The target is a transcription regulator AsnC/Lrp ligand binding domain-containing protein from the TACK group.

Target sequence (residues cited without a prefix): MISVYILGKVGTGDELEVLDTFRDTAQVRKASLTYGTYDLCLETLFETMEELDDFLFNVVRKTPGITDTVTLVAAKTISKDS

Starting antibody Fv (heavy chain H: and light chain L:, each numbered sequentially): VH: QVQLQESGPGLVKPSETLSLTCTVSGFSVKYGASHWVRQAPGKGLEWLGVIYNPENPYYNTPFTSRLTISVDTSKNQFSLKLSSVTAADTAVYYCARPDPGSAVHWGQGTLVTVSS VL: EIVLTQSPDFQSVTPKEKVTITCRASQSVGYDLHWYQQKPDQSPKLLIKHVSKLESGIPSRFSGSGSGTDFTLTINSLEAEDAATYYCQQKDDYSWTFGQGTKLEIK

Here is the predicted structure of the unmutated complex.
Amino acid sequence: MISVYILGKVGTGDELEVLDTFRDTAQVRKASLTYGTYDLCLETLFETMEELDDFLFNVVRKTPGITDTVTLVAAKTISKDS
Amino acid sequence: QVQLQESGPGLVKPSETLSLTCTVSGFSVKYGASHWVRQAPGKGLEWLGVIYNPENPYYNTPFTSRLTISVDTSKNQFSLKLSSVTAADTAVYYCARPDPGSAVHWGQGTLVTVSS
Amino acid sequence: EIVLTQSPDFQSVTPKEKVTITCRASQSVGYDLHWYQQKPDQSPKLLIKHVSKLESGIPSRFSGSGSGTDFTLTINSLEAEDAATYYCQQKDDYSWTFGQGTKLEIK
């Protein structure tokens, strides 16, 4: 499994609709509206890099209100809780 | 353009299994949630359940023991099976899917009558 | 386990009048409250998202308001085509909940 964090900026007034999109998205384990430079953080899981690319193109890019995304592919993860 | 179409038998005998399929075009069922909703004649909308992928269905509490929702990504379809039906299960059955951006697409609905 | 209760169940209305339909949630739903319109023999149609945001293509005579537990759908200057049943809806992480419906008929 490939763990990926996707950060995005969200247009004013689009926050709830954007969050709803990811409520309904199977690859998204957690979606948060965030304070700071980015407005959105998605915690996602994929089986392959091709699946990640497909998700970015067919879901993220097609979500109205999302601009400026950064994709962070996790290299190593420490989890104290499950 | 996303389109949803319900299909299946319009008449089902009591105690048998109601089986319906929703065919989706214009978007892949492997993304997003796929819902079933029904409406008994003259009654309100009743949410039955949702599936995100083959291993993640969620059912409305009254239907937990009788309802199975499944997805077939190769055919771009998702399905409903409701076992042990009675006349109380007579309804119009809708499939529905949210879109990116919170729009919701609905099928046209299919009437299923449970009768001898 | 949220219950949505609409009021009234039925209303007979005259064209061009203002119509108000209410929806009460059994516990706070914040802004996670939506409105559907359903005409006879048709599928439900989303009108309003997140309390007050009109879906694309919905006439501006429709508006929504409220927060927490008490919500209102308003039709300013009713048109004959607005005769329908209206449902409020709440979404949680997985499930949908609908109100029982409010039927509007034209006098």
């Amino acid at each position: 499994m490939i763990s990926v964090y996707i950060l995005g900026k969200v247009g004013t007034g689009d926050e709830l609709e954007v969050l709803d999109t990811f409520r309904d998205t199977a690859q998204v384990r957690k979606a948060s509206l965030t304070y700071g430079t980015y407005d959105l953080c998605l915690e996602t899981l994929f089986e392959t890099m091709e699946e990640l690319d497909d998700f970015l193109f067919n879901v993220v890019r097609k979500t109205p209100g999302i601009t400026d995304t950064v994709t962070l592919v996790a290299a190593k993860t420490i989890s104290k809780d499950s | 353009q996303v389109q949803l179409q319900e299909s299946g038998p319009g008449l089902v005998k009591p105690s048998e299994t109601l089986s319906l399929t929703c065919t989706v075009s214009g978007f892949s069922v492997k993304y997003g949630a796929s819902h079933w909703v029904r409406q008994a004649p003259g009654k309100g909308l009743e949410w039955l359940g949702v599936i995100y992928n083959p291993e993640n269905p969620y059912y409305n509490t009254p239907f937990t023991s009788r309802l199975t929702i499944s997805v077939d990504t190769s055919k771009n379809q998702f399905s409903l099976k409701l076992s042990s039906v009675t006349a109380a299960d007579t309804a119009v059955y809708y499939c529905a899917r949210p879109d990116p951006g919170s729009a919701v697409h609905w099928g046209q609905g299919t009437l299923v009558t449970v009768s001898s | 386990e949220i219950v949505l209760t609409q009021s009234p169940d039925f209303q007979s209305v005259t064209p061009k009048e203002k119509v108000t339909i209410t929806c009460r949630a059994s516990q706070s739903v914040g802004y996670d409250l939506h409105w559907y319109q359903q005409k006879p023999d048709q599928s439900p149609k989303l009108l309003i998202k997140h309390v007050s945001k009109l879906e694309s293509g919905i006439p501006s005579r429709f508006s929504g308001s409220g927060s927490g537990t008490d919500f209102t759908l308003t039709i300013n200057s009713l048109e004959a085509e607005d005769a329908a049943t209206y449902y409020c809806q709440q979404k949680d992480d997985y499930s949908w909940t609908f109100g029982q419906g409010t039927k509007l008929e034209i006098k």

Every structure and binding verdict here comes from computation, not from experiment.

The first variant carries L:H50->K in CDR-L2, where the histidine lies against target residues L16, E17 and D20. The calculation strongly disfavors it. No reliable bound arrangement emerges, so the cause is uncertain. Although lysine would complement the nearby acids, a compact ring may fit this helical surface better than a flexible chain.

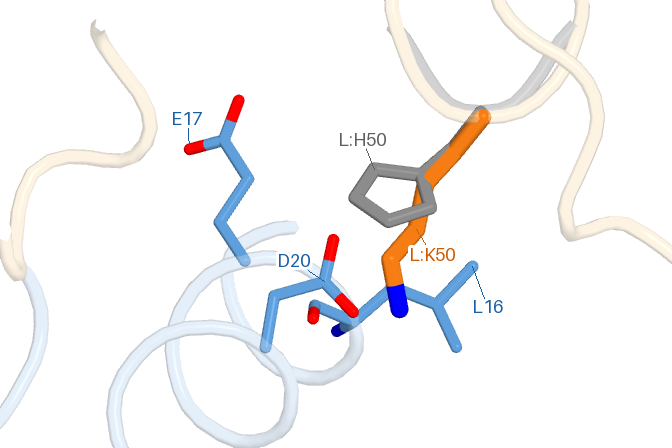
L:H50->K beside L16, E17 and D20, with the old side chain gray, the new one orange and target residues blue. Each close-up shows one of several predicted models, with close polar atoms joined by dashes; only those that persist from model to model count as bonds in the text.

H:P54->D replaces a CDR-H2 proline that has no lasting contact with the target. This variant is predicted to bind far better and becomes the working design. The aspartate rests against A26, while neighboring H:N53 gains hydrogen bonds to Q27 and the backbone of A26. H:Y31 also gains one to N58, though H:K30 loses its backbone bond to Q27. Removing the proline's constraint may let the loop settle against the target.

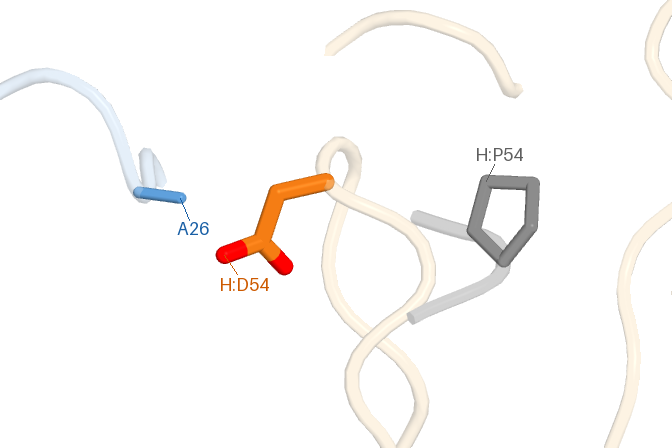
H:P54->D, shown with target residue A26.

H:D54->E lengthens the side chain touching A26 by one methylene. The substitution is predicted to destabilize the complex greatly, and aspartate stays. Glutamate finds no steady partner, H:N53 loses its new hydrogen bonds, and H:P100 leaves T63. Since the charge is unchanged and proline is still absent, the earlier gain probably also depends on aspartate's shorter shape.

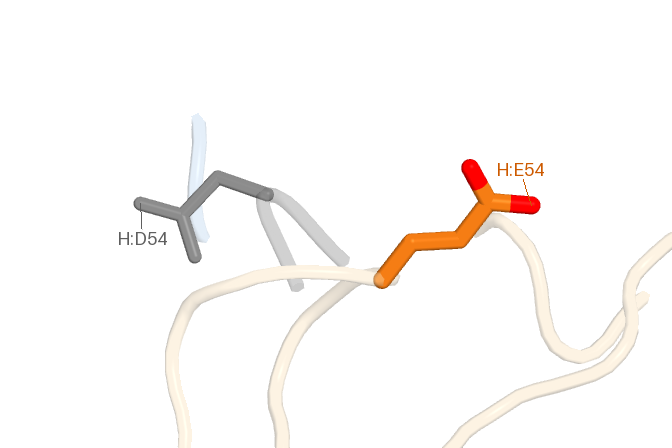
H:D54->E, with no target residue near enough to be drawn.

In CDR-H3, H:P100->L alters a proline that contacts T63. The calculation favors leucine, which joins the working design. It keeps the contact with T63 and also reaches T21, V59 and K62. A longer, branched hydrocarbon plausibly covers more of the surface between the helix bearing T21 and the one bearing V59.

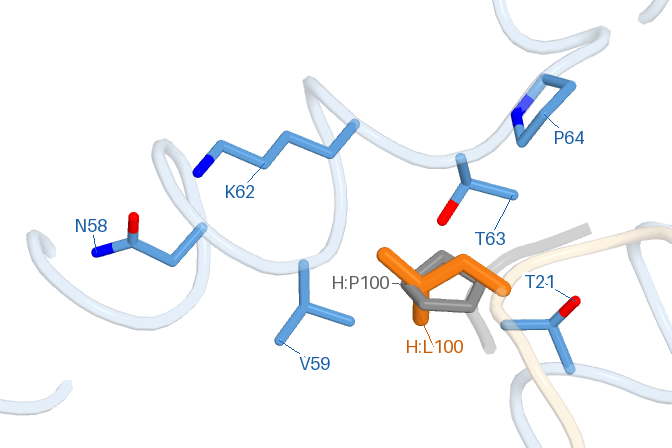
H:P100->L among target residues T21, N58, V59, K62, T63 and P64.

H:N53->H exchanges the CDR-H2 amide that hydrogen-bonds to Q27 and the A26 backbone. Predicted binding is worse, so asparagine remains. Histidine touches both residues but bonds to neither, and contacts lapse between H:Y31 and target D54, H:L100 and T21, and L:K49 and E17. The ring apparently cannot place its polar atoms where the amide does.

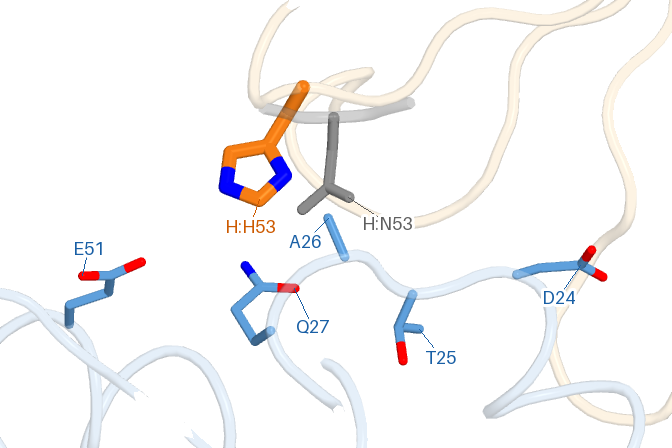
H:N53->H with target residues D24, T25, A26, Q27 and E51.

Next door, H:Y52->D replaces a tyrosine that lies across D24, T25 and A26 and hydrogen-bonds to the backbone of R23. The variant is heavily disfavored by the calculation and is set aside. Its placement on the target is too uncertain to assign contacts. Losing the ring and bringing a negative charge near D24 are both likely costs.

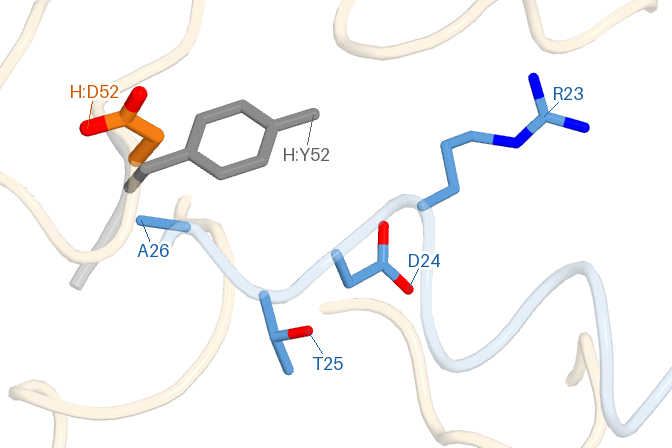
H:Y52->D beside target residues R23, D24, T25 and A26.

H:D54->E is now tried with H:L100 present, again replacing the aspartate that touches A26. It is predicted to bind far worse than the working design. As before, glutamate makes no stable contact and H:N53 loses its bonds to A26 and Q27; H:L100 also parts from T21. The preference for the shorter acid thus seems independent of the CDR-H3 change.

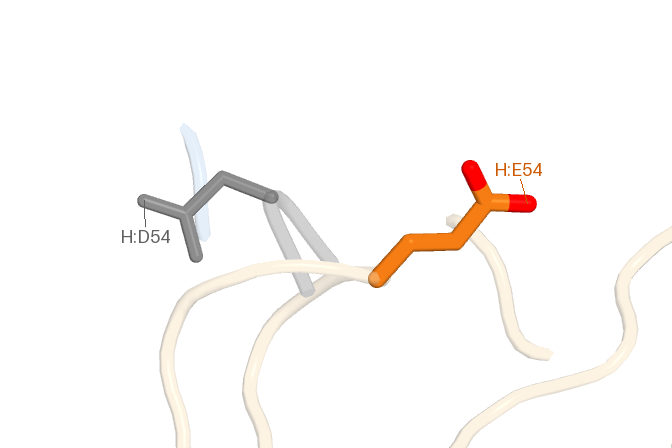
H:D54->E in the design containing H:L100, with no target residue within drawing range.

H:Y52->F removes only the hydroxyl from the tyrosine that bonds to the R23 backbone and covers D24 through A26. The calculation is essentially indifferent, and tyrosine is retained. Phenylalanine still meets D24 and A26 but gives up T25 and the hydrogen bond, while L:K91 gains a backbone hydrogen bond to R23. The hydroxyl appears dispensable when the ring remains, although the new bond may partly compensate.

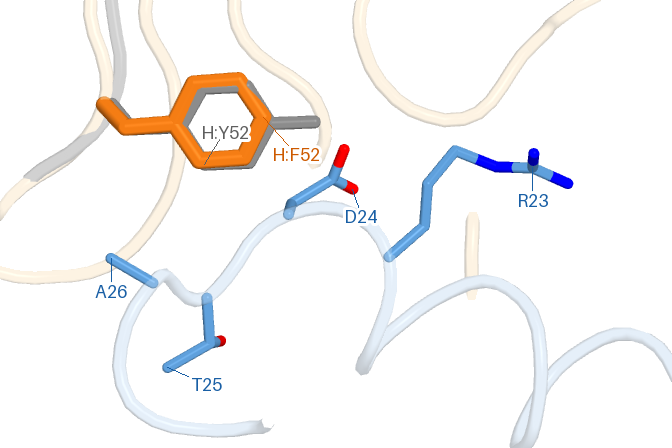
H:Y52->F against the target stretch from R23 to A26.

In CDR-L3, L:K91->Q neutralizes a lysine that forms a salt bridge with D20 and leans against R23. A large destabilization is predicted, and lysine is kept. The variant has no well-defined binding mode. Glutamine can donate hydrogen bonds, but these presumably cannot replace the charge pairing.

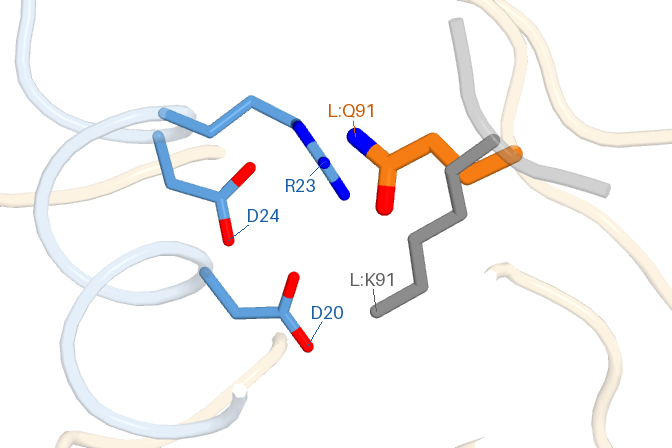
L:K91->Q near target residues D20, R23 and D24.

L:K91->D puts a short acid in place of the same partner of D20. The calculation disfavors it sharply, leaving the working design unchanged. There is no dependable complex to inspect, but repulsion is plausible, especially as L:D32 already holds a negative charge close to D20.

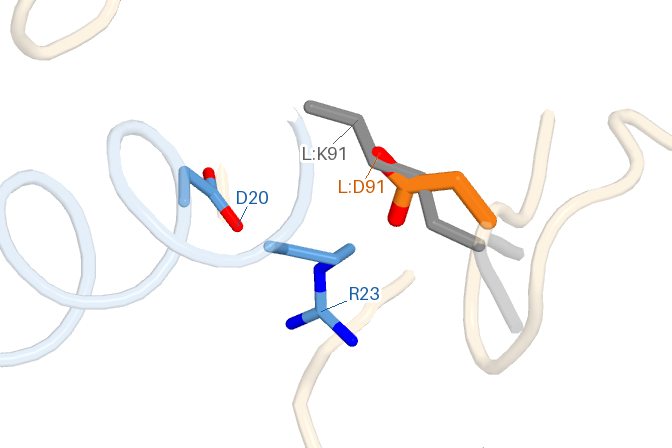
L:K91->D with target residues D20 and R23.

With L:K91->E, the lysine contacting D20 and R23 gives way to an acid nearer its own length. This variant is predicted to bind much worse and is dropped. Its position on the target is again unresolved. Extra reach, which might allow pairing with R23, does not seem to offset the reversed charge.

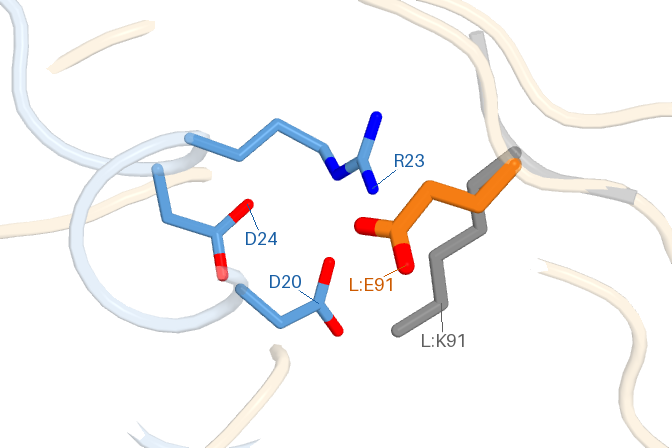
L:K91->E alongside target residues D20, R23 and D24.

L:K91->V trades the salt-bridging lysine for a small hydrophobic residue. Valine is strongly disfavored by the calculation, so lysine stays. No trustworthy geometry results here either. Polar, acidic and nonpolar replacements all remove the positive charge facing D20, which makes that loss the simplest shared explanation.

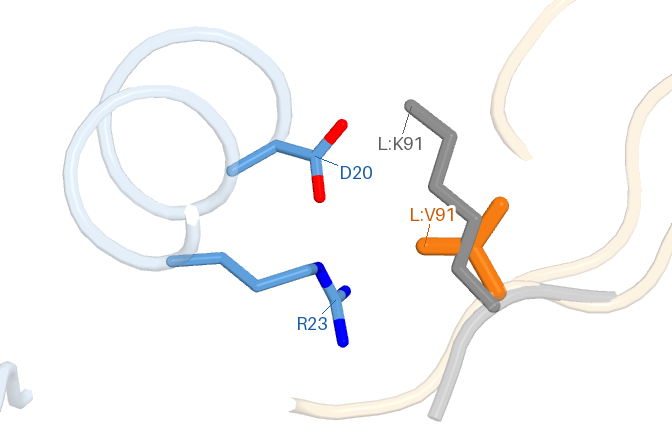
L:K91->V next to target residues D20 and R23.

H:S102->G removes a CDR-H3 side chain that, in this comparison, only grazes E17. Predicted binding is about the same, and the working design keeps serine. Glycine lightly brushes T21, and the backbone hydrogen bond to T21 passes from H:G101 to H:L100. The loop seems able to exchange one bond for a similar one.

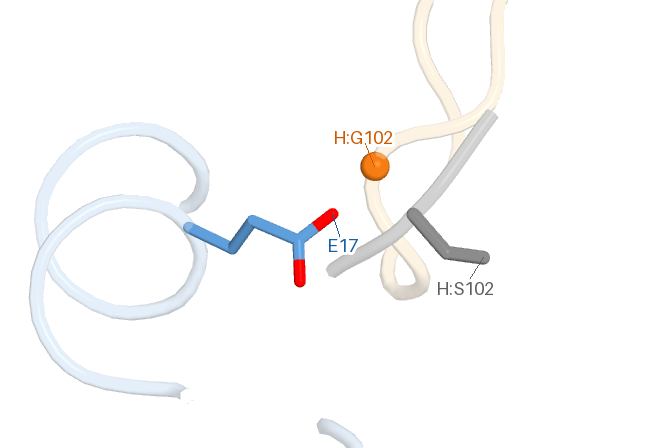
H:S102->G, shown with target residue E17.

L:D93->W places a large aromatic group at a CDR-L3 position in marginal contact with R23. The substitution is predicted to destabilize the complex and is not adopted. Tryptophan also scarcely reaches R23, and the bond to T21 again moves from H:G101 to H:L100. That shift also occurs in the neutral glycine variant, so the contacts do not explain the loss.

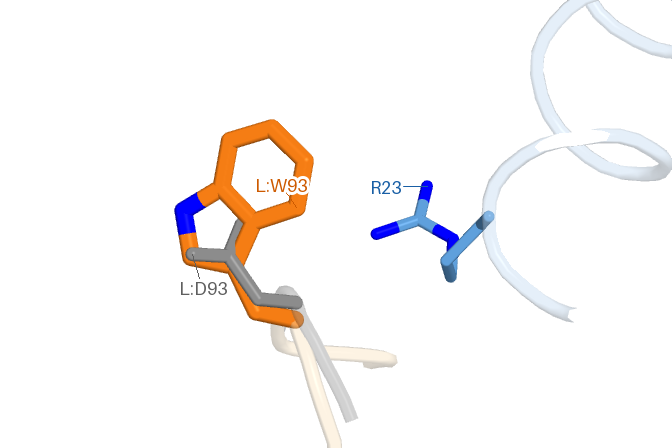
L:D93->W beside target residue R23.

In CDR-H1, H:G32->L adds a side chain where glycine only skims D24 and T25. The variant is predicted to bind better and becomes the working design. Leucine sits against D24 and H:Y31 gains a backbone hydrogen bond to T25, although H:L100 loses touch with T21. The added bulk may fill spare room and steady the loop against the target.

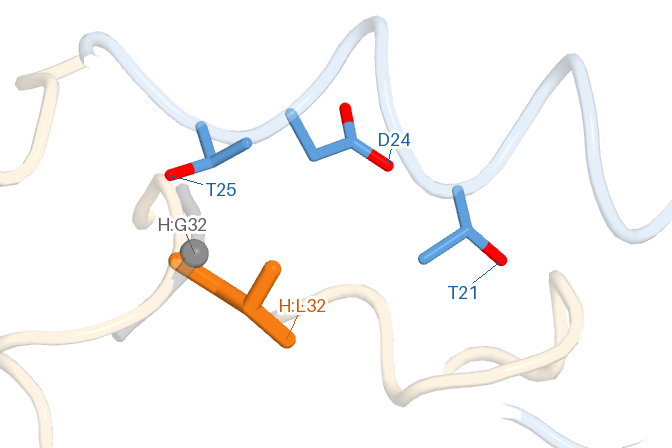
H:G32->L with target residues T21, D24 and T25.

H:Y52->K substitutes a flexible cation for the ring that spans D24 through A26 and bonds to the R23 backbone. The calculation disfavors it, and tyrosine remains. Lysine preserves the hydrogen bond but none of the ring's packing, and H:Y31 loses its bond to T25. Meanwhile H:L100 gains contact with T63, and H:S102 bonds to the E17 backbone. Taken with the phenylalanine and aspartate variants, this suggests that aromatic surface matters more here than the hydrogen bond.

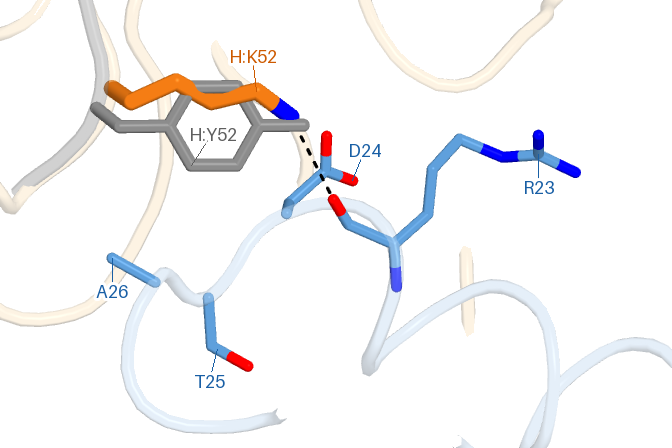
H:Y52->K facing target residues R23, D24, T25 and A26.

The best design overall combines H:G32->L, H:P54->D and H:P100->L. It is predicted to bind far better than the starting antibody, with a confidently modelled interface.

Final sequence: VH: QVQLQESGPGLVKPSETLSLTCTVSGFSVKYLASHWVRQAPGKGLEWLGVIYNDENPYYNTPFTSRLTISVDTSKNQFSLKLSSVTAADTAVYYCARPDLGSAVHWGQGTLVTVSS VL: EIVLTQSPDFQSVTPKEKVTITCRASQSVGYDLHWYQQKPDQSPKLLIKHVSKLESGIPSRFSGSGSGTDFTLTINSLEAEDAATYYCQQKDDYSWTFGQGTKLEIK

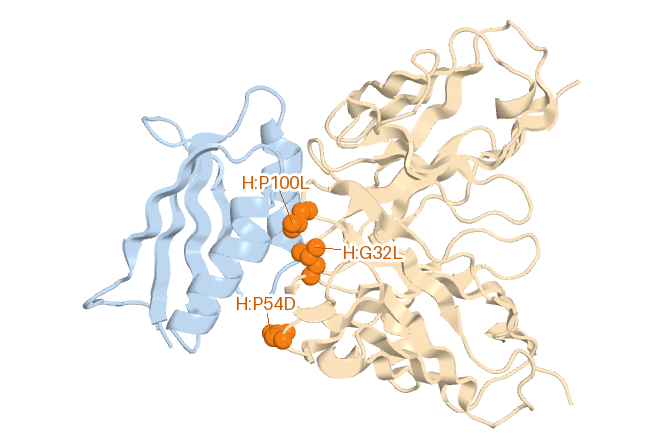
The final complex, with the target pale blue, the binder pale orange and side chains that differ from the start as orange spheres.

Against this target, the predictions favor a binder that meets the acidic helix face with positive charge in specific places. L:K91 opposite D20 is the clearest case, while L:H50, over L16, E17 and D20, fares much better as histidine than as lysine. Other modelled anchors are untested by substitution: L:K49 and L:K53 pair with E17, L:D32 with R23 and H:K30 with target D54, while H:Y31 bonds to target D54 and N58.

Along R23 through Q27, the predictions favor close fit and hydrogen bonds to the backbone, with an aromatic ring at H:52, asparagine at H:53 and aspartate at H:54. Leucine is preferred at H:32, against D24, and at H:100, against V59 and K62. They argue against removing the charge at L:91 or the ring at H:52, lengthening the acid at H:54, and placing histidine at H:53 or tryptophan at the peripheral L:93.